Designing a nanobody against a Pedobacter rhodanese domain protein

The target is a rhodanese domain-containing protein from an unclassified Pedobacter, possibly just one domain of the full protein.

Target sequence: MGEADITEIGGEELSVLMESSATLVVDVRELSELPKLNPKVIRQVPMSKFNTYLQTDIPQKNIVLLCQHGIRSVTAAEALNDKYGNTKNIYSLKGGIAKWQNYLKEVQR

Starting nanobody sequence: QVQLVESGGGLVQPGGRLRLSCAASGFTSIPRMRQWYRQSPGTERELVAAILIRSGRTDYGDSVKGRFTISRDNAKTTVYLEMNSLKPEDTATYYCSAWNRIDGYWGRGTQVTVSS

Backbone model:
Amino acid sequence: MGEADITEIGGEELSVLMESSATLVVDVRELSELPKLNPKVIRQVPMSKFNTYLQTDIPQKNIVLLCQHGIRSVTAAEALNDKYGNTKNIYSLKGGIAKWQNYLKEVQR
Amino acid sequence: QVQLVESGGGLVQPGGRLRLSCAASGFTSIPRMRQWYRQSPGTERELVAAILIRSGRTDYGDSVKGRFTISRDNAKTTVYLEMNSLKPEDTATYYCSAWNRIDGYWGRGTQVTVSS
């Protein structure tokens, strides 16, 4: 089993997915990292505390994980994919916030 | 029993170098991601570096990029943090972590002190 079993997406597809109420976007950066994103739009669950989050129930059908550069979010997406399998669409933002800032500026704080 | 053991911390002068090691044992499969974090008393944990073990893709905290390098050995059981151009603000307890498919694990930490 490879590290990259997860679909990686760009900012264009993220923007389309965010138009749907069936999409949850999760930021796995630690609390001290910048830029801050709007918690009403993007849920923050630091990777260092992600184990606890994995025990909760996520109702949304589409889950997009992101971090600063798209490395940690791959692992977080793999963990969710192991839990949900084919019942949800799980994505990681390739290149993270750093690559896609222009698509994310409306959700920054 | 899963264990992560850090070593290589110590006291060093500003501008100095250190190399941290983190040995992993007790995992049923090679962890997918290894990380270094640091924490000073009264602060939140800060990401220092991360590596995806099979691909070798890496990420660094903004404050250490260009000065620190994460790497792994050929067996992918030990990860390293090469720290160059150390500054007093790098003083912290450094923790390694590993993430398998389901859970994240932590070492006990090693102290790095950068002081003249």
């Amino acid at each position: 089993m490879g590290e990259a079993d997860i679909t990686e997406i760009g900012g264009e597809e993220l923007s389309v997915l965010m138009e749907s109420s069936a999409t949850l976007v999760v930021d796995v950066r630690e609390l001290s990292e910048l830029p801050k994103l709007n918690p009403k739009v993007i849920r923050q669950v630091p990777m260092s505390k992600f184990n606890t989050y994995l025990q909760t129930d996520i109702p949304q059908k589409n889950i997009v994980l992101l971090c600063q550069h798209g490395i940690r979010s791959v692992t977080a997406a793999e963990a969710l994919n192991d839990k949900y399998g084919n019942t949800k669409n799980i994505y990681s933002l390739k290149g993270g916030i750093a690559k896609w800032q222009n698509y994310l500026k409306e959700v920054q704080r | 029993q899963v264990q992560l053991v850090e070593s290589g911390g110590g006291l060093v002068q500003p501008g100095g170098r250190l190399r941290l090691s983190c040995a992993a044992s007790g995992f049923t499969s090679i962890p997918r991601m290894r990380q270094w974090y640091r924490q000073s008393p009264g602060t939140e944990r800060e990401l220092v570096a991360a590596i995806l073990i099979r691909s070798g893709r890496t990420d660094y905290g903004d404050s250490v990029k260009g000065r620190f390098t994460i790497s792994r050995d050929n067996a992918k059981t030990t990860v390293y943090l090469e720290m160059n151009s150390l500054k007093p603000e790098d003083t912290a307890t450094y923790y390694c972590s590993a993430w398998n498919r389901i859970d994240g694990y932590w070492g006990r930490g090693t102290q790095v002190t950068v002081s003249s």

The site on the target includes helix residues Phe50, Asn51, Leu54, Ile71, Arg72, Thr75, Glu78, Ala79 and Asp82, and loop residues Glu3, Glu8, Glu30, Met47, Ser48 and His69. Numbering runs sequentially along each chain, with no antibody scheme. All structures and effects on binding here are computed by a model, not measured in a laboratory.

Each variant makes one mutation in the baseline, the best nanobody so far. CDR1, CDR2 and CDR3 are the nanobody's binding loops.

1. Arg57 in CDR2 forms a salt bridge with target Glu8 and rests against Ile71. What does Arg57 to His do? Prediction: the variant is less likely to bind, by the model, and is set aside. Histidine keeps the Ile71 contact, but the salt bridge goes, as does the contact of nanobody Leu52 with target Val74. A shorter, mostly uncharged side chain probably cannot replace that charge pair.

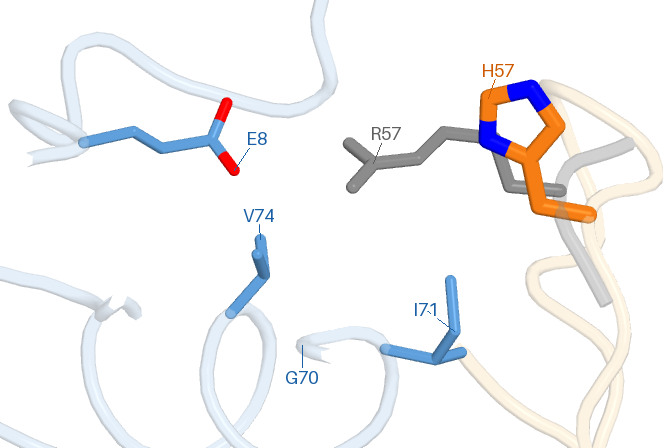
Arg57 to His near target Glu8 and Ile71, with the old side chain gray, the new one orange and target residues blue. These views use one predicted model apiece and draw its polar contacts as dashes; some don't hold up in repeat predictions, and the text doesn't count them.

2. In CDR1, Arg32 lies against target Glu78 and forms a salt bridge with it. How does Arg32 to Tyr fare? Prediction: the effect is strongly negative, and the baseline stands. Tyrosine still touches Glu78 but cannot pair with its charge, suggesting that contact alone is not enough here.

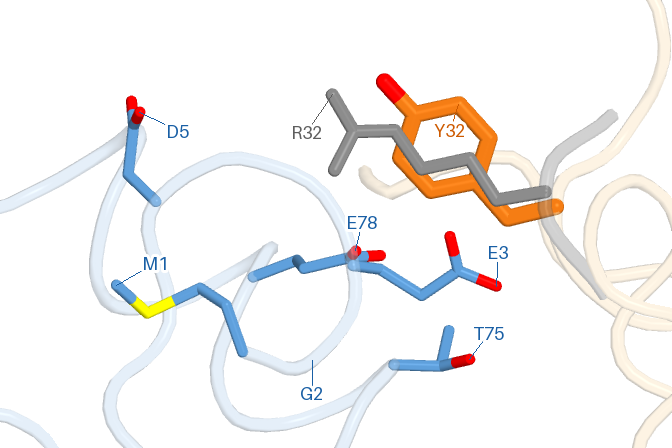
Arg32 to Tyr near target Glu3, Thr75 and Glu78.

3. Leu52 in CDR2 makes nonpolar contacts with target Ile71 and Val74. What follows from Leu52 to Arg? Prediction: binding becomes more likely, and this variant is the new baseline. Arginine still touches Ile71 and adds a hydrogen bond to target Thr75 and a salt bridge with Glu78. Its long stem and charged tip seem to suit a nonpolar patch bordered by acids. Elsewhere, nanobody Ile102 meets target Ala79, while Arg54 leaves target Glu3 and Arg57 loses its bridge to target Glu8.

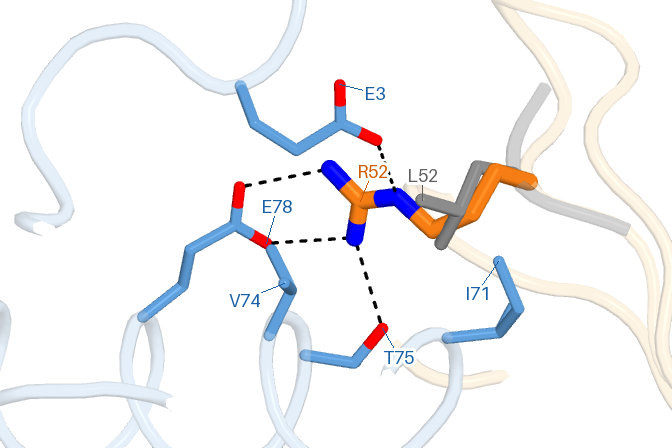
Leu52 to Arg near target Ile71, Thr75 and Glu78.

4. Gly104 in CDR3 makes a backbone hydrogen bond to target Asn51. What is the effect of Gly104 to Leu? Prediction: the effect is positive, and Leu104 joins Arg52 in the baseline. The hydrogen bond goes, but leucine settles against target Ser48 and Asn51, and nanobody Ile102 reaches target Leu54. Filling space that glycine leaves empty probably outweighs the lost bond and some packing lost elsewhere.

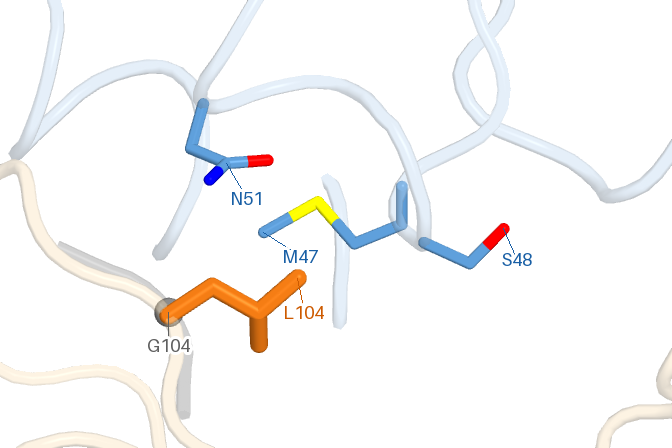
Gly104 to Leu near target Met47, Ser48 and Asn51.

5. Arg101 in CDR3 touches target Asp82 and forms a salt bridge with it. How does Arg101 to Lys compare? Prediction: the chance of binding is about the same, so arginine stays. Lysine only grazes target Ala79 and Asp82. A positive charge near the acid may be enough, even without a steady salt bridge.

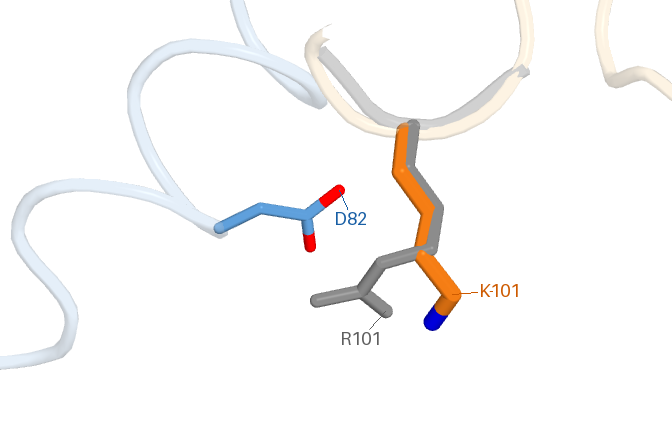
Arg101 to Lys near target Asp82.

6. Ser55 in CDR2 just brushes target Glu3. What happens with Ser55 to Tyr? Prediction: the effect is neutral, and the baseline is kept. The ring finds no lasting contact with the target, so this position probably lies outside the working interface.

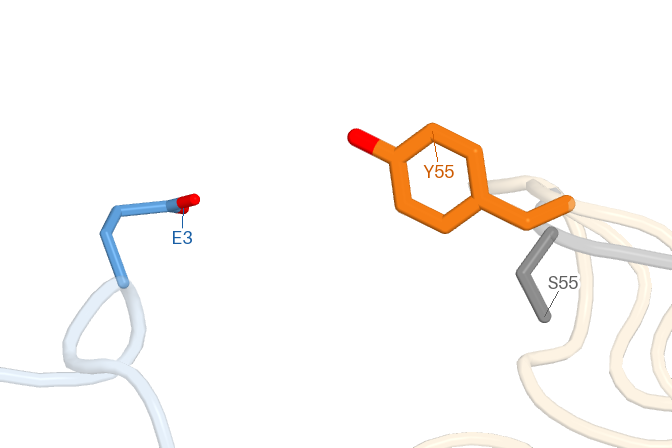
Ser55 to Tyr near target Glu3.

7. Ile102 in CDR3 rests on target Leu54 and Ala79. What comes of Ile102 to Val? Prediction: the model finds little difference, and isoleucine remains. The smaller valine keeps Ala79 but loses Leu54, which suggests that this particular contact adds little.

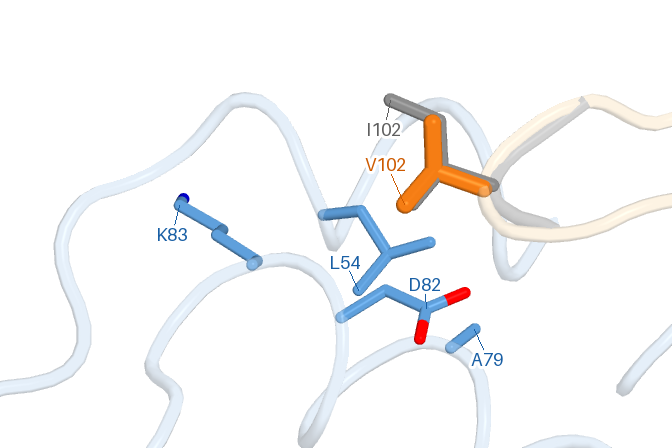
Ile102 to Val near target Leu54 and Ala79.

8. In the current baseline, Arg32 forms salt bridges with target Glu78 and Asp82. What does Arg32 to Ile do? Prediction: the variant is far less likely to bind and is dropped. Isoleucine makes only faint contact with target Thr75 and Glu78. It appears to lack the reach and charge needed to engage the acids on this helix.

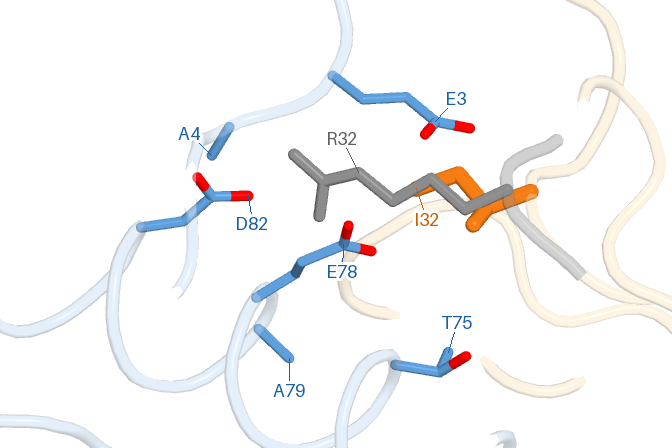
Arg32 to Ile near target Thr75, Glu78 and Asp82.

9. Arg57 now touches only target Ile71. How does Arg57 to Leu fare? Prediction: binding is about as likely as before, and the baseline holds. Leucine preserves the Ile71 contact. Unlike the earlier histidine mutation, this one has no bridge to target Glu8 to break, which may explain the different outcomes.

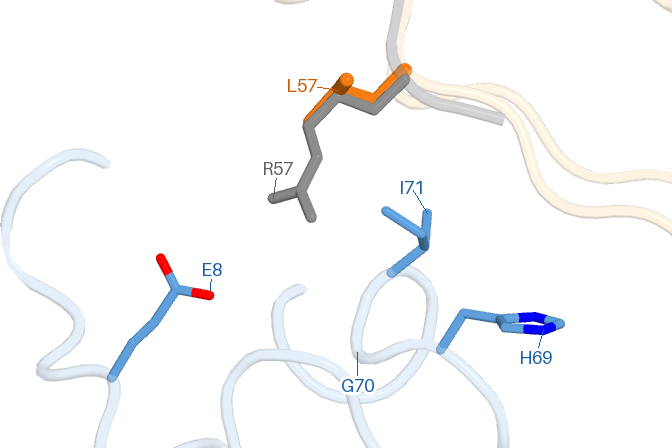
Arg57 to Leu near target Glu8 and Ile71.

10. Arg101 pairs with target Asp82. What is the effect of Arg101 to Ile? Prediction: the effect is sharply negative, so arginine is retained. Isoleucine touches Asp82 without balancing its charge, and nanobody Arg32 also loses its bridge to that residue and its packing against target Glu78. Since lysine is tolerated, positive charge seems to be what position 101 needs.

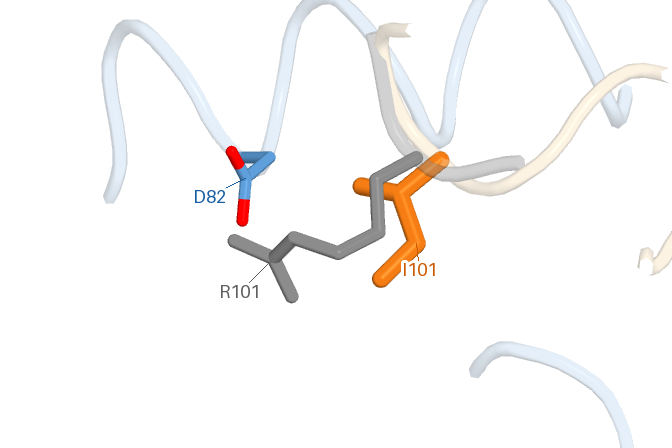
Arg101 to Ile near target Asp82.

11. Arg52 now forms salt bridges with target Glu3 and Glu78, hydrogen bonds to Thr75 and lies against Ile71. What follows from Arg52 to Glu? Prediction: the model rates binding as less likely, and the mutation is discarded. Glutamate keeps only a light touch on target Ile71 and Thr75. The salt bridges and hydrogen bond are gone, and the nearby acids probably repel it.

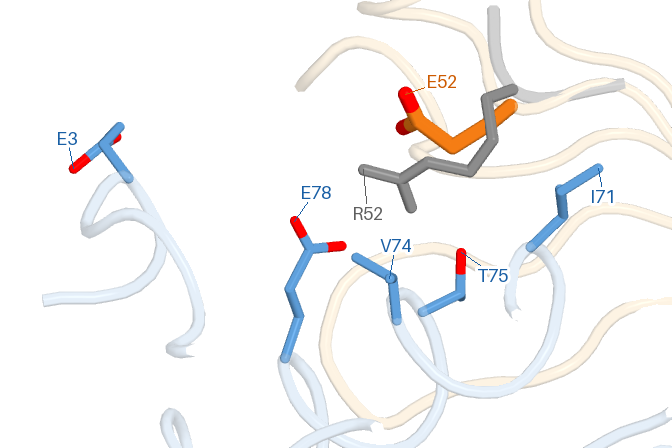
Arg52 to Glu near target Glu3, Ile71, Thr75 and Glu78.

12. Arg57 sits against target Ile71. What happens with Arg57 to Ile? Prediction: there is no clear effect, and the baseline is unchanged. Isoleucine makes the same contact, so branching close to the backbone appears acceptable here.

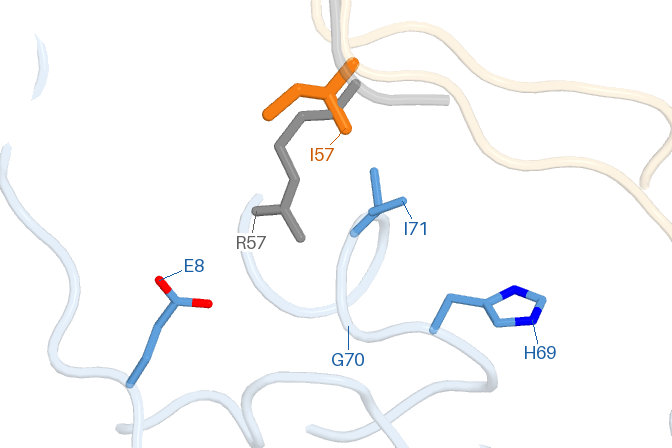
Arg57 to Ile near target His69, Gly70 and Ile71.

13. With Arg57 still on target Ile71, how does Arg57 to Lys compare? Prediction: the two are about equally likely to bind, and arginine stays. Lysine also lies on Ile71 and forms no salt bridge. Charged and nonpolar side chains perform alike on this baseline, probably because each supplies a hydrocarbon surface for that contact.

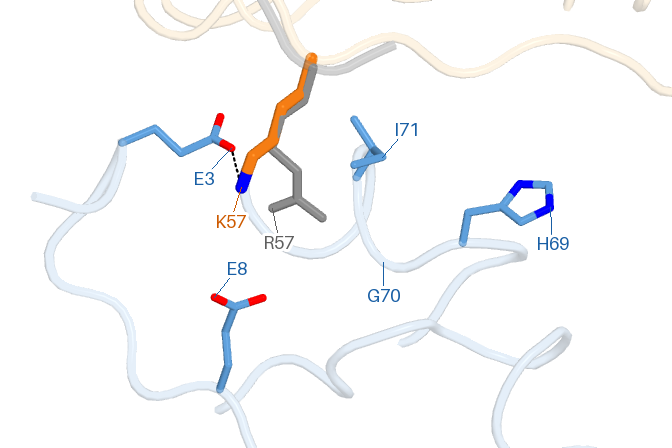
Arg57 to Lys near target Glu3, Glu8 and Ile71.

14. Arg54 in CDR2 is back in contact with target Glu3. What comes of Arg54 to Gly? Prediction: the effect is neutral, and the mutation is not carried forward. Glycine has no steady contact with the target, so the arginine's touch on Glu3 seems dispensable.

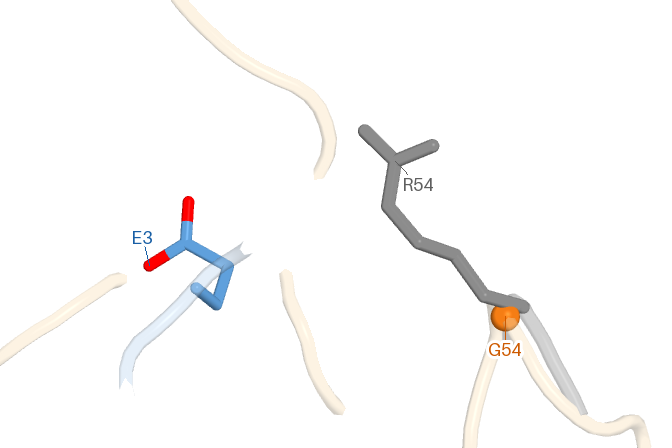
Arg54 to Gly near target Glu3.

15. Ile102 contacts target Leu54 and Ala79. What does Ile102 to Met do? Prediction: the likelihood of binding hardly moves, and the baseline stands. Methionine keeps those contacts and extends to target Asp82 and Lys83, while nanobody Arg52 loses its bridge to target Glu3. The gain and loss may cancel, or neither may matter much.

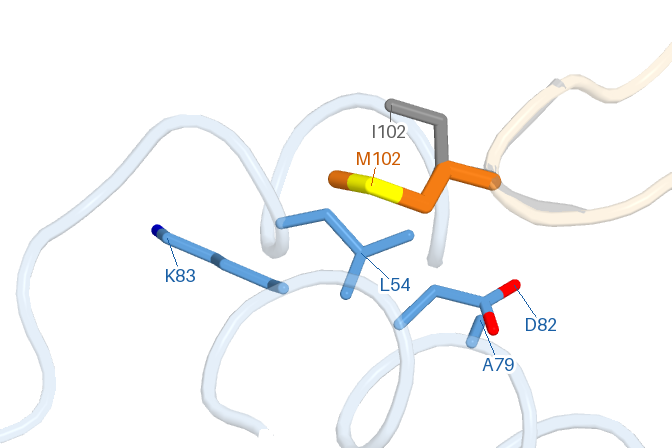
Ile102 to Met near target Leu54, Ala79, Asp82 and Lys83.

16. Arg32 pairs with target Glu78 and Asp82. How does Arg32 to Glu fare? Prediction: binding becomes much less likely, and the variant is set aside. The salt bridges vanish, and the new negative charge sits close to Glu78. Repulsion may contribute, but tyrosine and isoleucine also do badly, pointing to the missing positive charge as the shared cause.

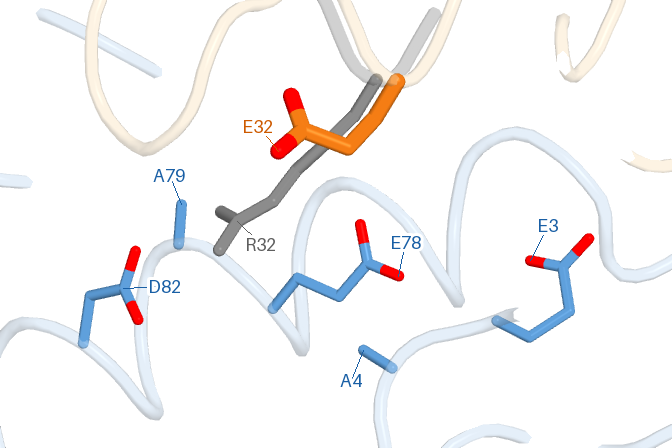
Arg32 to Glu near target Glu78 and Asp82.

17. Ile102 lies on target Leu54 and Ala79. What is the effect of Ile102 to Arg? Prediction: the model sees essentially no change, so isoleucine is kept. Arginine leaves Leu54 and touches target Ala79, Asp82 and Lys83 without forming a salt bridge. Every residue tried here reaches Ala79, and the position seems tolerant of both size and charge.

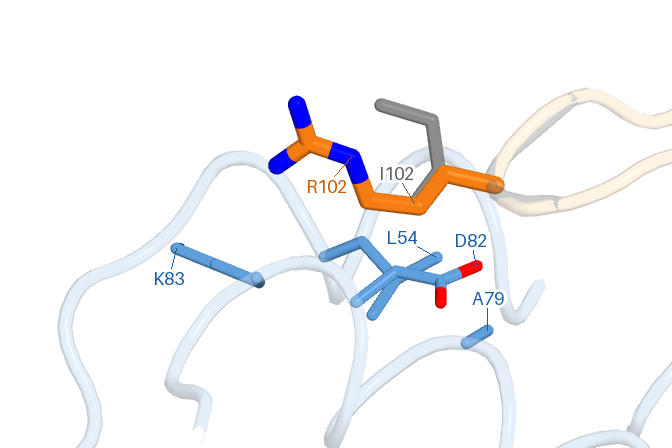
Ile102 to Arg near target Ala79, Asp82 and Lys83.

18. Asp59 in CDR2 hydrogen bonds to target His69, touches Ile71 and forms a salt bridge with Arg72. What follows from Asp59 to Phe? Prediction: the effect is strongly negative, and aspartate remains. The ring lies against His69 and Arg72 but replaces neither polar interaction, and nanobody Arg32 loses its bridge to target Glu78. This basic patch probably favors a small acidic partner.

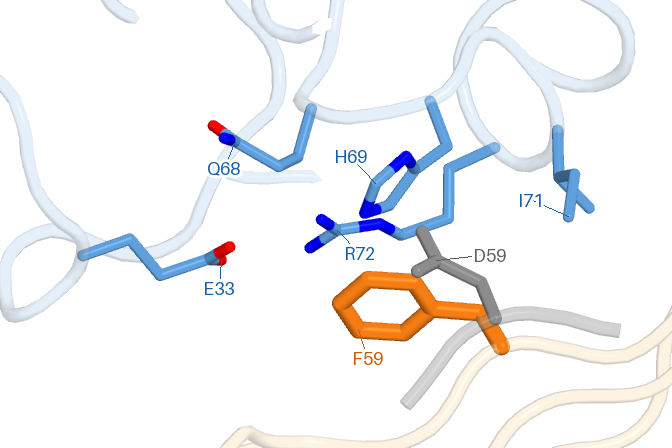
Asp59 to Phe near target His69, Ile71 and Arg72.

The best design overall carries Leu52 to Arg and Gly104 to Leu. By the model, it is far more likely to bind than the starting nanobody, and its interface is predicted with confidence.

Final nanobody sequence: QVQLVESGGGLVQPGGRLRLSCAASGFTSIPRMRQWYRQSPGTERELVAAIRIRSGRTDYGDSVKGRFTISRDNAKTTVYLEMNSLKPEDTATYYCSAWNRIDLYWGRGTQVTVSS

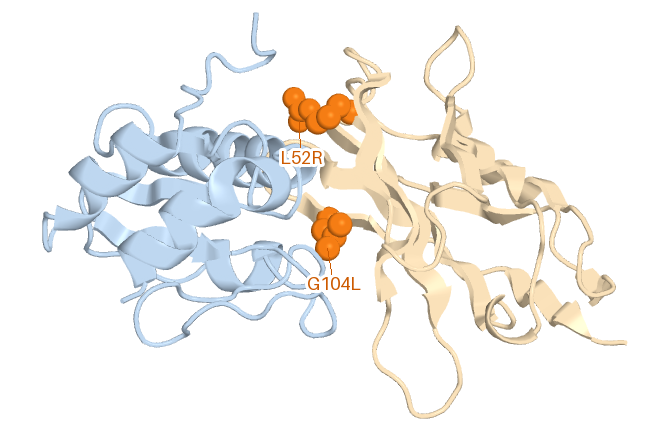
The final complex, with the target pale blue, the nanobody pale orange and the side chains that differ from the start shown as orange spheres.

What does this target want from a binder? The predictions favor positive charge facing its acidic residues: arginine at nanobody position 32 for target Glu78 and Asp82, arginine at 52 for target Glu3, Thr75 and Glu78, and arginine or lysine at 101 near target Asp82. They favor the opposite charge at 59, where aspartate meets target His69 and Arg72, and leucine over glycine at 104, against target Ser48 and Asn51.

Much of the remaining modelled interface comes from nanobody Met33 and Trp99, which cover the patch around target Met47 and Thr75, and from framework residues Tyr37, Leu47 and Trp106. None of these is mutated, so their importance is untested. Nanobody positions 54, 55 and 102 tolerate the mutations tried, and 57 accepts leucine, isoleucine or lysine once its bridge to target Glu8 is absent.

The predictions argue against an acid at nanobody position 32 or 52, and against trading the charge at 32, 59 or 101 for an uncharged, bulky side chain, even one that still touches the target.